# Mutating a minibinder against a SpoVT-AbrB domain protein

An arginine, with another right beside it, marks a basic loop on the target, a SpoVT-AbrB domain-containing protein from Chloroflexota. Facing it is an 84-residue helical minibinder. All structures and binding changes here come from computation, not measurement.

Target: MPQLEKGGKWVFGWSIVGVGGEIAIPPAAFSEYGFRVGSEVLFLRGSRRSGGLIIGLPERLAQSKISLQSRVIEQGCIEAGGRIKIPEIAGVNPGSRLLVVRGSRLALSFLAYGPIVEIAQNHPEIEIFV

Starting binder: SNYTFDDVLDELKLAVEKKKKGEDISDTLERIKFLLKEVYEASNKGKKAEIIYEFENFLLMDPDYFTDKQLDFLVAQADELKKQ

In silico complex, binder last:
């Protein structure tokens, strides 16, 4: 179910935060955002109204009209299996599930709470990635 | 001021909806400018920073619907307020 409401964001699925703080990037999102195993990515702070974080390739994020310097949390690297370790400063607990949505063409969004997350919880057909 | 950041966000979402329908958003952009300024100026320093952060986050995560000119206009509103 890629879109949950009129004009809503495209949903790739849920990703469960592992015990070691790692997540899987849904394959469709992985492909769409041009991620590869070994890619260097930037973690950015998301909206404080939804929590979670934003992940993007530096070269795509460089196209942003918004200054990103104060928003970057950390740099990371995509590991085998399309997995990535979330920085502890992002405040995302192991066992949590994040709703993975298309933000813009620049960056992939991982939402912890908020209206679209509440809607998504009522859609058991949304795929879960571990 | 009786306006909150939710009013700014609602108007931004309206602009996106109008863009999806091919409608003109000139008036909506002007209302976003008005609302952002009202909410920003009614807020203390800590809240001012939060307002700009959330506004710019929207522009980072939903810019695909706006033309470069429209996006430049919106970015400029945040930049002008930050100079105060």
């Amino acid at each position: 179910m890629p879109q949950l409401e009129k004009g809503g964001k495209w949903v790739f699925g849920w990703s469960i935060v592992g015990v070691g703080g790692e997540i899987a990037i849904p394959p469709a999102a992985f492909s769409e955002y041009g991620f590869r195993v070994g890619s260097e990515v930037l973690f950015l702070r998301g909206s404080r109204r939804s929590g979670g974080l934003i992940i993007g390739l530096p070269e795509r994020l460089a196209q942003s009209k918004i200054s990103l310097q104060s928003r970057v949390i950390e740099q990371g690297c995509i590991e085998a299996g399309g997995r990535i370790k979330i920085p502890e400063i992002a405040g995302v607990n192991p066992g949590s599930r994040l709703l993975v949505v298309r933000g813009s063409r620049l960056a992939l969004s991982f939402l912890a709470y908020g209206p679209i997350v509440e809607i998504a919880q009522n859609h058991p057909e949304i795929e879960i990635f571990v | 001021s009786n306006y909150t950041f939710d009013d700014v966000l609602d108007e931004l979402k309206l602009a996106v909806e109008k863009k999806k329908k091919g409608e003109d958003i000139s008036d909506t952009l002007e209302r976003i400018k008005f609302l952002l300024k009202e909410v920003y100026e009614a807020s203390n320093k800590g809240k001012k920073a939060e307002i700009i952060y959330e506004f710019e986050n929207f522009l980072l995560m939903d810019p695909d619907y706006f033309t470069d000119k429209q996006l430049d206009f919106l970015v400029a509103q945040a930049d002008e307020l930050k100079k105060q």

The binder's third helix supplies most of the interface, meeting that loop (target Arg45 to Arg49), the stretch from Lys65 to Arg71, and the region around Ser104. Each variant is made from the working design, the best so far, and compared with it.

## L9Q + E54F

Q: Binder Leu9 grazes target Arg49, while Glu54 hydrogen-bonds to target Ser47 and the Arg48 backbone. Would L9Q + E54F make a poorer binder?

A: Yes, a far poorer one is predicted, with no reliable bound structure. Phenylalanine cannot make glutamate's hydrogen bonds, though Gln9 may share the blame.

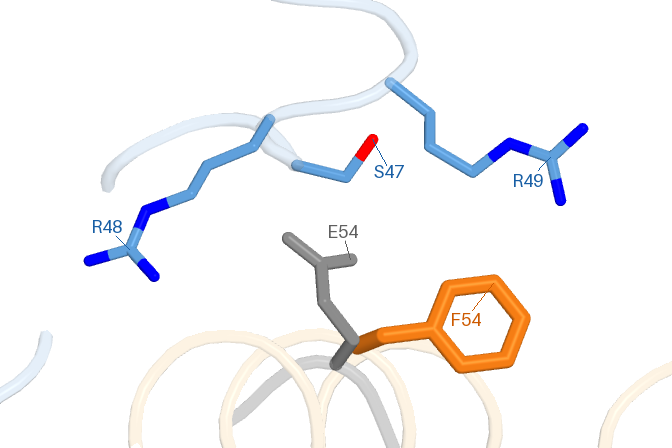
E54F beside target Ser47, Arg48 and Arg49, with the old side chain gray, the new one orange and target residues blue. The close-ups each come from a single predicted structure, whose polar contacts are dashed; the text goes by what most predictions agree on, which may be fewer bonds.

## E56V

Q: Binder Glu56 rests against target Ile66 and forms a salt bridge with Arg71. Does E56V enhance binding?

A: No, predicted binding is greatly diminished, and the model finds no convincing placement. Valine is short, uncharged and poorly suited to helices, any of which could matter.

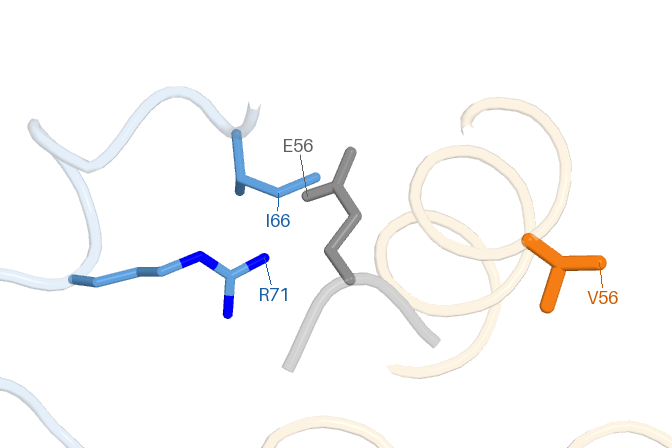
E56V laid onto the earlier pose, with target Ile66 and Arg71.

## N57H

Q: Binder Asn57, in the third helix, touches target Ser47. Is N57H stronger than the working design, or weaker?

A: Stronger, by prediction. His57 keeps Ser47 and adds target Gly46 and Ile54, so the ring probably fills space that asparagine leaves empty. N57H joins the working design.

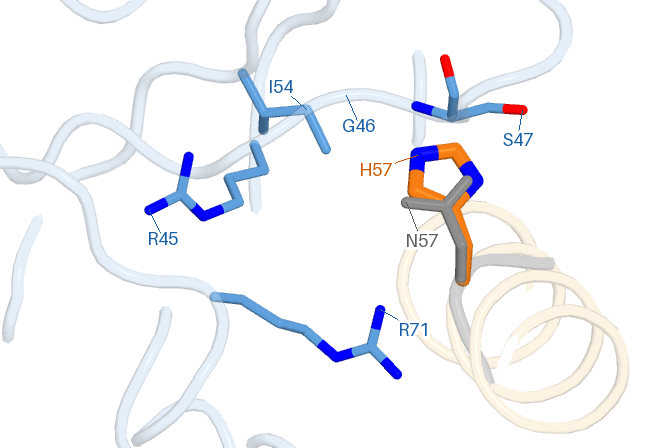
N57H among target Arg45, Gly46, Ser47, Ile54 and Arg71.

## D64G

Q: Binder Asp64 lies against target Ser104 and Arg105, hydrogen-bonding to the latter's backbone. Is D64G worth synthesizing for tighter binding?

A: Probably not; predicted binding looks unchanged. Gly64 only brushes Arg105, and binder Asp62 loses its salt bridge to target Lys9. The contacts do not explain why this costs so little. Asp64 stays.

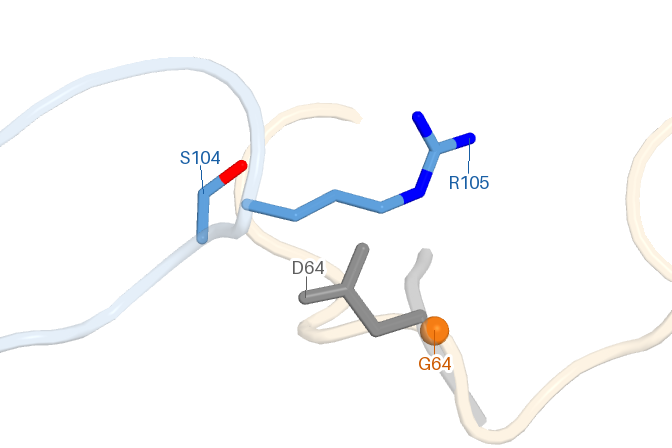
D64G near target Ser104 and Arg105.

## D62Y + D72Y

Q: Binder Asp62 and fourth-helix Asp72 form salt bridges with target Lys9 and Lys65, respectively. What is the likely effect of D62Y + D72Y?

A: A large predicted loss. Tyr62 lies against Lys9 and hydrogen-bonds to the target's Gly7 backbone, but Tyr72 finds no lasting partner. These contacts apparently cannot replace the charge pairs, though neither mutation is tested alone.

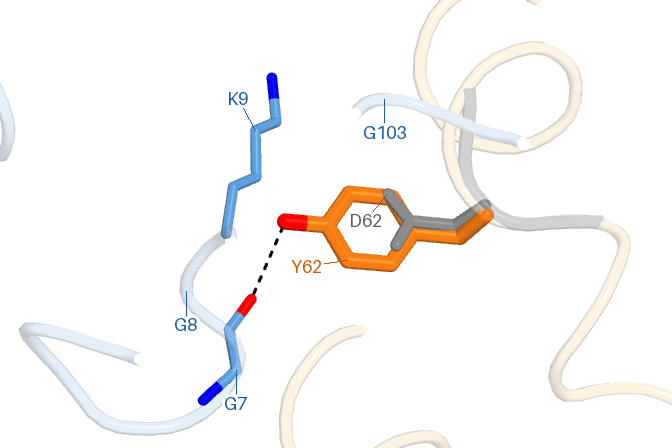
D62Y with target Gly7, Gly8, Lys9 and Gly103.

## D6S + V75E

Q: Binder Asp6, in the first helix, pairs with target Arg49, and Val75 skims target Lys65 and Ile66. Could you check for my supervisor whether D6S + V75E beats the working design?

A: It is predicted to be much poorer, with no dependable complex. Serine gives up a salt bridge and glutamate brings charge near a hydrophobic isoleucine; either could be responsible.

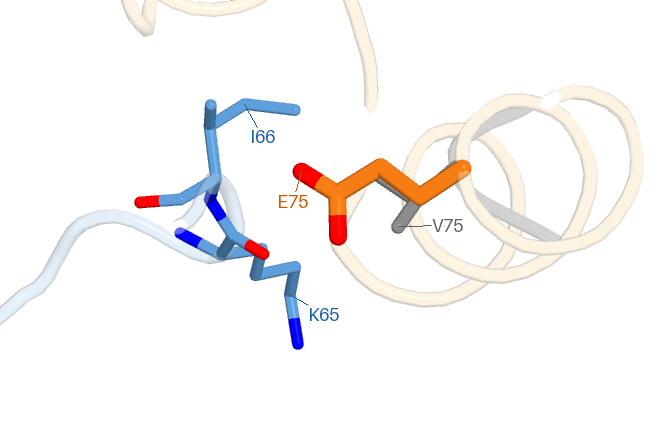
V75E laid onto the earlier pose, with target Lys65 and Ile66.

## D6S + L60D

Q: Binder Asp6 pairs with target Arg49, while Leu60 contacts target Leu68 and bonds through its backbone to Ser104. Suppose D6S + L60D were present: would binding suffer?

A: Yes, severely in the prediction, which yields no trustworthy arrangement. Burying aspartate among hydrophobic residues is usually costly, but its effect cannot be separated from that of D6S.

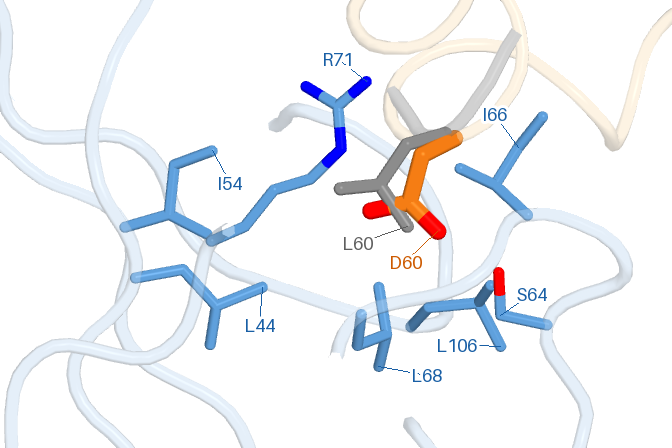
L60D laid onto the earlier pose, with target residues including Ile54, Ile66, Leu68 and Leu106.

## L71A

Q: Binder Leu71, in the fourth helix, leans on target Lys65. Is binding enhanced by L71A?

A: No, computed binding falls sharply. The binder docks differently, with Ala71 against target Arg49. Leucine's bulk may support the original fit or the binder's own fold.

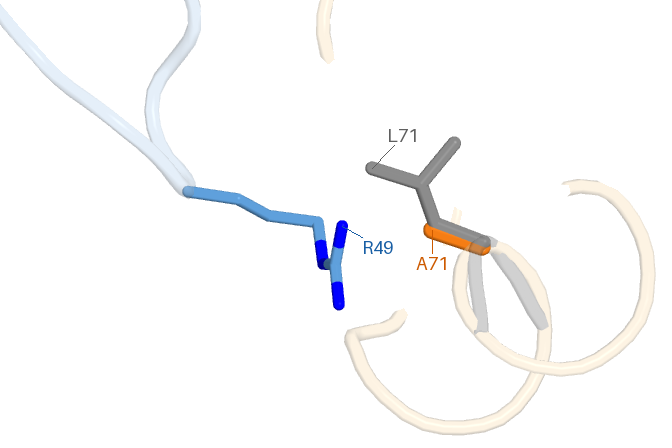
L71A near target Arg49, with the old binder laid onto the new pose.

## D64N

Q: Binder Asp64 contacts target Ser104 and hydrogen-bonds to the Arg105 backbone. Does D64N give a stronger binder or a weaker one?

A: A weaker one is predicted. Asn64 hardly reaches Arg105, and the backbone bond between binder Met61 and target Ser104 disappears. Glycine loses that bond and the charge without penalty, so the cause is unclear.

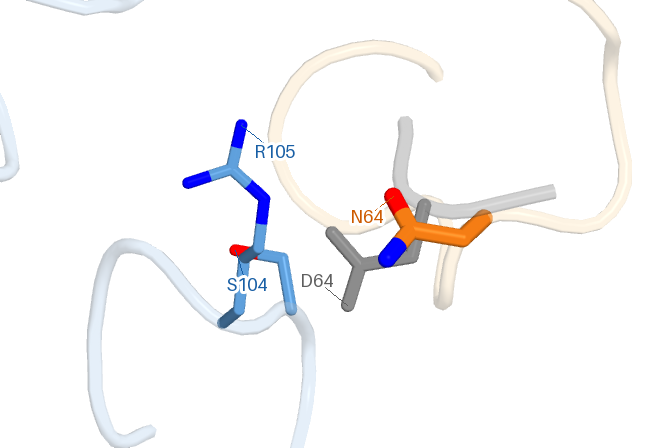
D64N beside target Ser104 and Arg105.

## Y53F + P63N

Q: Binder Tyr53 touches target Arg71 and hydrogen-bonds to the Arg45 and Gly46 backbones; Pro63 sits against target Ser104. Is Y53F + P63N worth making for tighter binding?

A: Likely yes, as predicted binding improves. Phe53 gives up those bonds to the loop but lies against Arg45 and Arg71, and Asn63 hydrogen-bonds to Ser104. Either change could supply the gain, and both are carried forward.

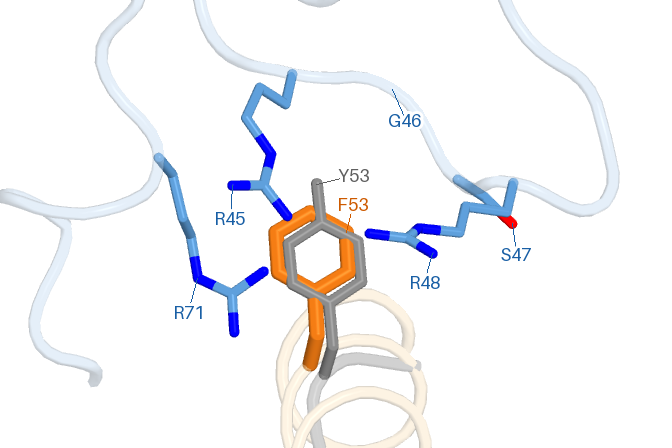
Y53F with target Arg45, Gly46, Ser47, Arg48 and Arg71.

## D6Q + E56R

Q: Binder Asp6 and Glu56 form salt bridges with target Arg49 and Arg71, respectively. What should D6Q + E56R do?

A: Expect a large loss in binding. Gln6 still hydrogen-bonds to Arg49 and Arg56 touches target Ile66, but both bridges vanish. Making the binder more positive probably suits this basic surface badly, though each mutation's share is unknown.

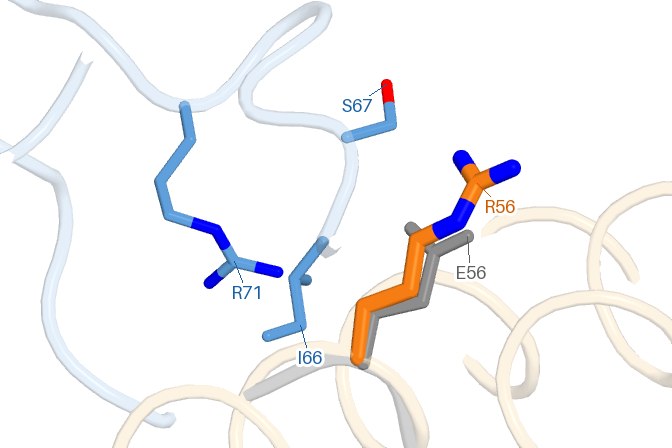
E56R with target Ile66, Ser67 and Arg71.

## N63Q + D64E

Q: Binder Asn63 hydrogen-bonds to target Ser104, and Asp64 now has both a salt bridge and a hydrogen bond to target Arg105. My supervisor asks: is N63Q + D64E the better binder?

A: No, it is modelled as poorer. Gln63 switches to target Ser64 and the Lys65 backbone, while Glu64 only grazes Ser104 and Arg105. Each side chain is one carbon longer, and together they may overshoot their old partners.

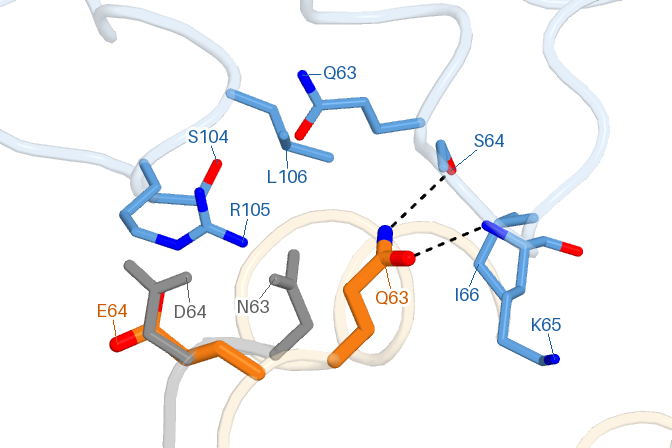
N63Q + D64E with target residues including Ser64, Lys65, Ser104 and Arg105.

## A42G

Q: Binder Ala42, in the second helix, has no lasting target contact. Would A42G make a poorer binder?

A: Yes, far poorer by prediction. Gly42 also stays clear of the target, yet the binder settles in another pose. Glycine may loosen the helix and disturb the interface indirectly.

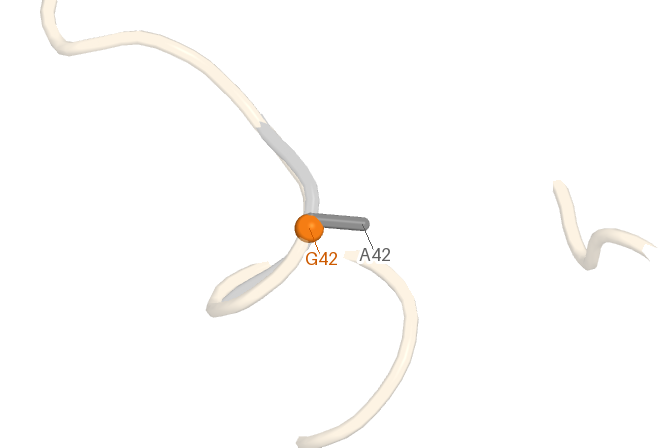
A42G with the old binder laid onto the new pose and no target residue close enough to draw.

## E54Q

Q: Binder Glu54 hydrogen-bonds to target Ser47 and the Arg48 backbone. Does E54Q enhance binding?

A: No, predicted binding is much diminished. Gln54 keeps the bond to Ser47 but loses the one to Arg48. Since the shape hardly changes, this arginine-rich loop seems to need the carboxylate itself.

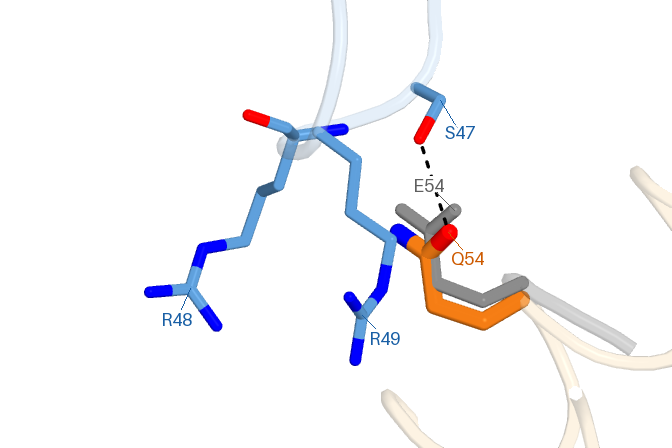
E54Q beside target Ser47, Arg48 and Arg49.

## F53W + K69S

Q: Binder Phe53 lies against target Arg45 and Arg71, while fourth-helix Lys69 has no regular target partner. Is F53W + K69S stronger or weaker than the working design?

A: Stronger, as modelled. Trp53 adds target Arg48 and Ser70 and hydrogen-bonds to the Gly46 backbone; Ser69 remains out of contact. The gain comes although binder Glu56 loses its salt bridge. A broad indole suits arginine neighbors, but removing lysine's charge may also help. Both mutations are kept.

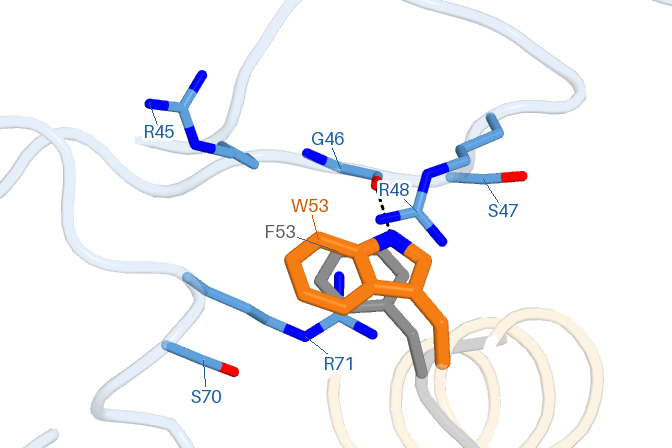
F53W among target Arg45, Gly46, Ser47, Arg48, Ser70 and Arg71.

## E56V + D64H

Q: Binder Glu56 now only brushes target Ile66, Ser67 and Arg71, while Asp64 still bonds to the target's Arg105 backbone. Is E56V + D64H worth synthesizing?

A: No, it is predicted to bind far worse, with no credible docking. E56V alone was very damaging earlier and may suffice here, so histidine's role is unknown.

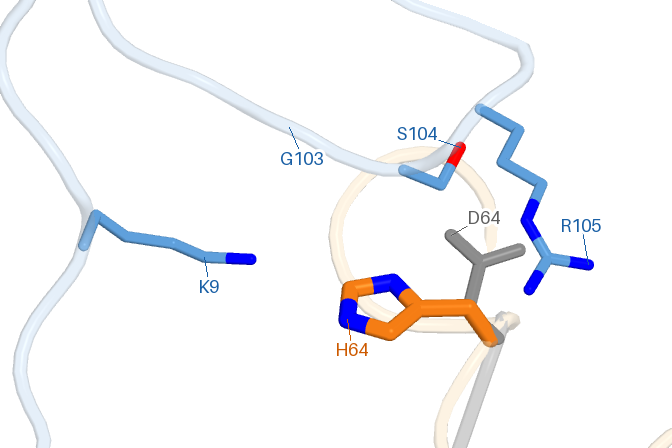
D64H laid onto the earlier pose, with target Lys9, Gly103, Ser104 and Arg105.

## E54R

Q: Binder Glu54 still holds target Ser47 and the Arg48 backbone. What is the likely effect of E54R?

A: A large predicted loss. Arg54 sits against the like-charged target Arg49, and binder Trp53 loses target Gly46, Arg48 and Ser70. Repulsion probably compounds the missing carboxylate.

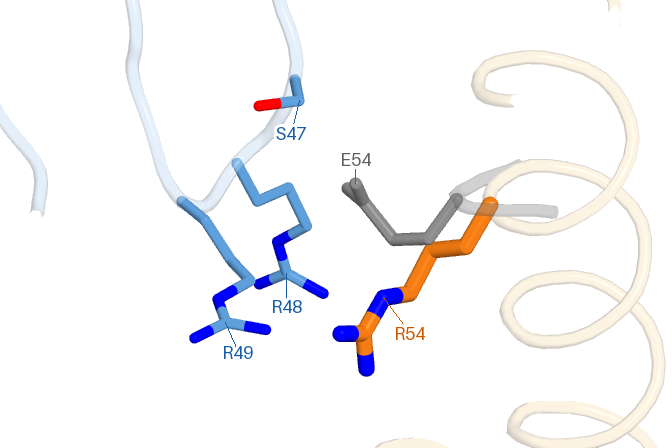
E54R beside target Ser47, Arg48 and Arg49.

## N63Y

Q: Binder Asn63 touches target Ile66 and hydrogen-bonds to Ser104. For my supervisor, please: is N63Y better than the working design?

A: No, they are predicted to be on par. Tyr63 bonds to the backbones of target Gln63 and Lys65 and lies against Ser64, Ile66 and Leu106. These gains may simply offset the lost Ser104 bond. Asn63 stays.

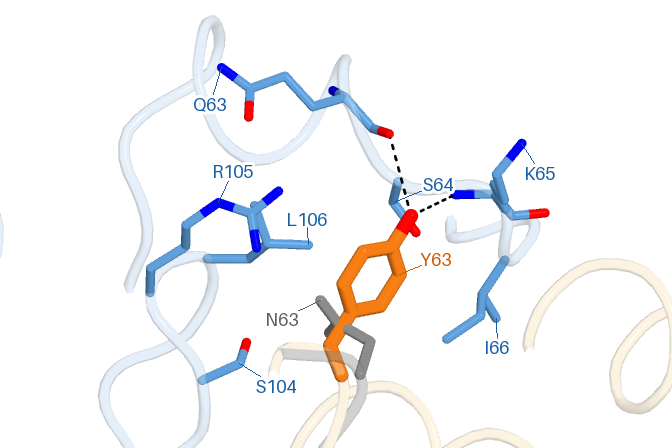
N63Y with target residues including Gln63, Lys65, Ile66, Ser104 and Leu106.

## The final design and what the target wants

The best design carries Y53W + N57H + P63N + K69S. It is predicted to bind far better than the starting binder, with a confidently modelled interface.

Final binder: SNYTFDDVLDELKLAVEKKKKGEDISDTLERIKFLLKEVYEASNKGKKAEIIWEFEHFLLMDNDYFTDSQLDFLVAQADELKKQ

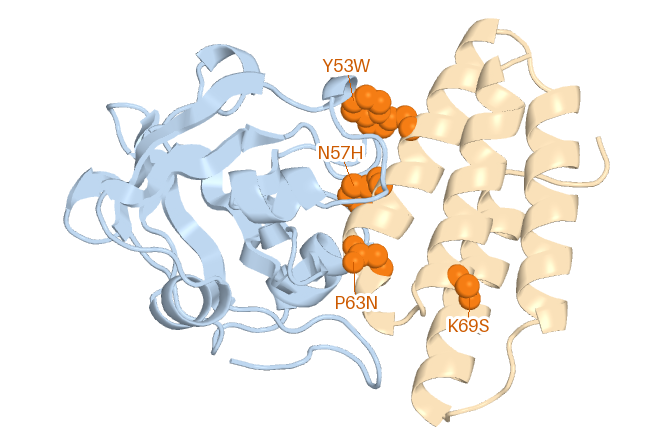
The final complex, with the target pale blue, the binder pale orange and side chains that differ from the start as orange spheres.

At the target's arginine-rich loop, the predictions favor glutamate at binder position 54, histidine at 57 and a large aromatic at 53, where tryptophan arrives together with Ser69. In the middle of the modelled interface, binder Leu60 and Met61 meet target Leu68 and Ile54 and bond through their backbones to Ser104, while Leu71 supports the edge at Lys65. Position 63 accepts asparagine or tyrosine, and position 64 does about equally well with aspartate or glycine.

The predictions also favor keeping the binder's acids. Glu56 fares better than valine, although its salt bridge appears dispensable. Asp6, Asp62 and Asp72 pair with target Arg49, Lys9 and Lys65, though they are changed only in double mutants. The changes to avoid are neutral or positive residues at 54, asparagine at 64, alanine at 71, glycine at 42 and, less certainly, a buried charge at 60.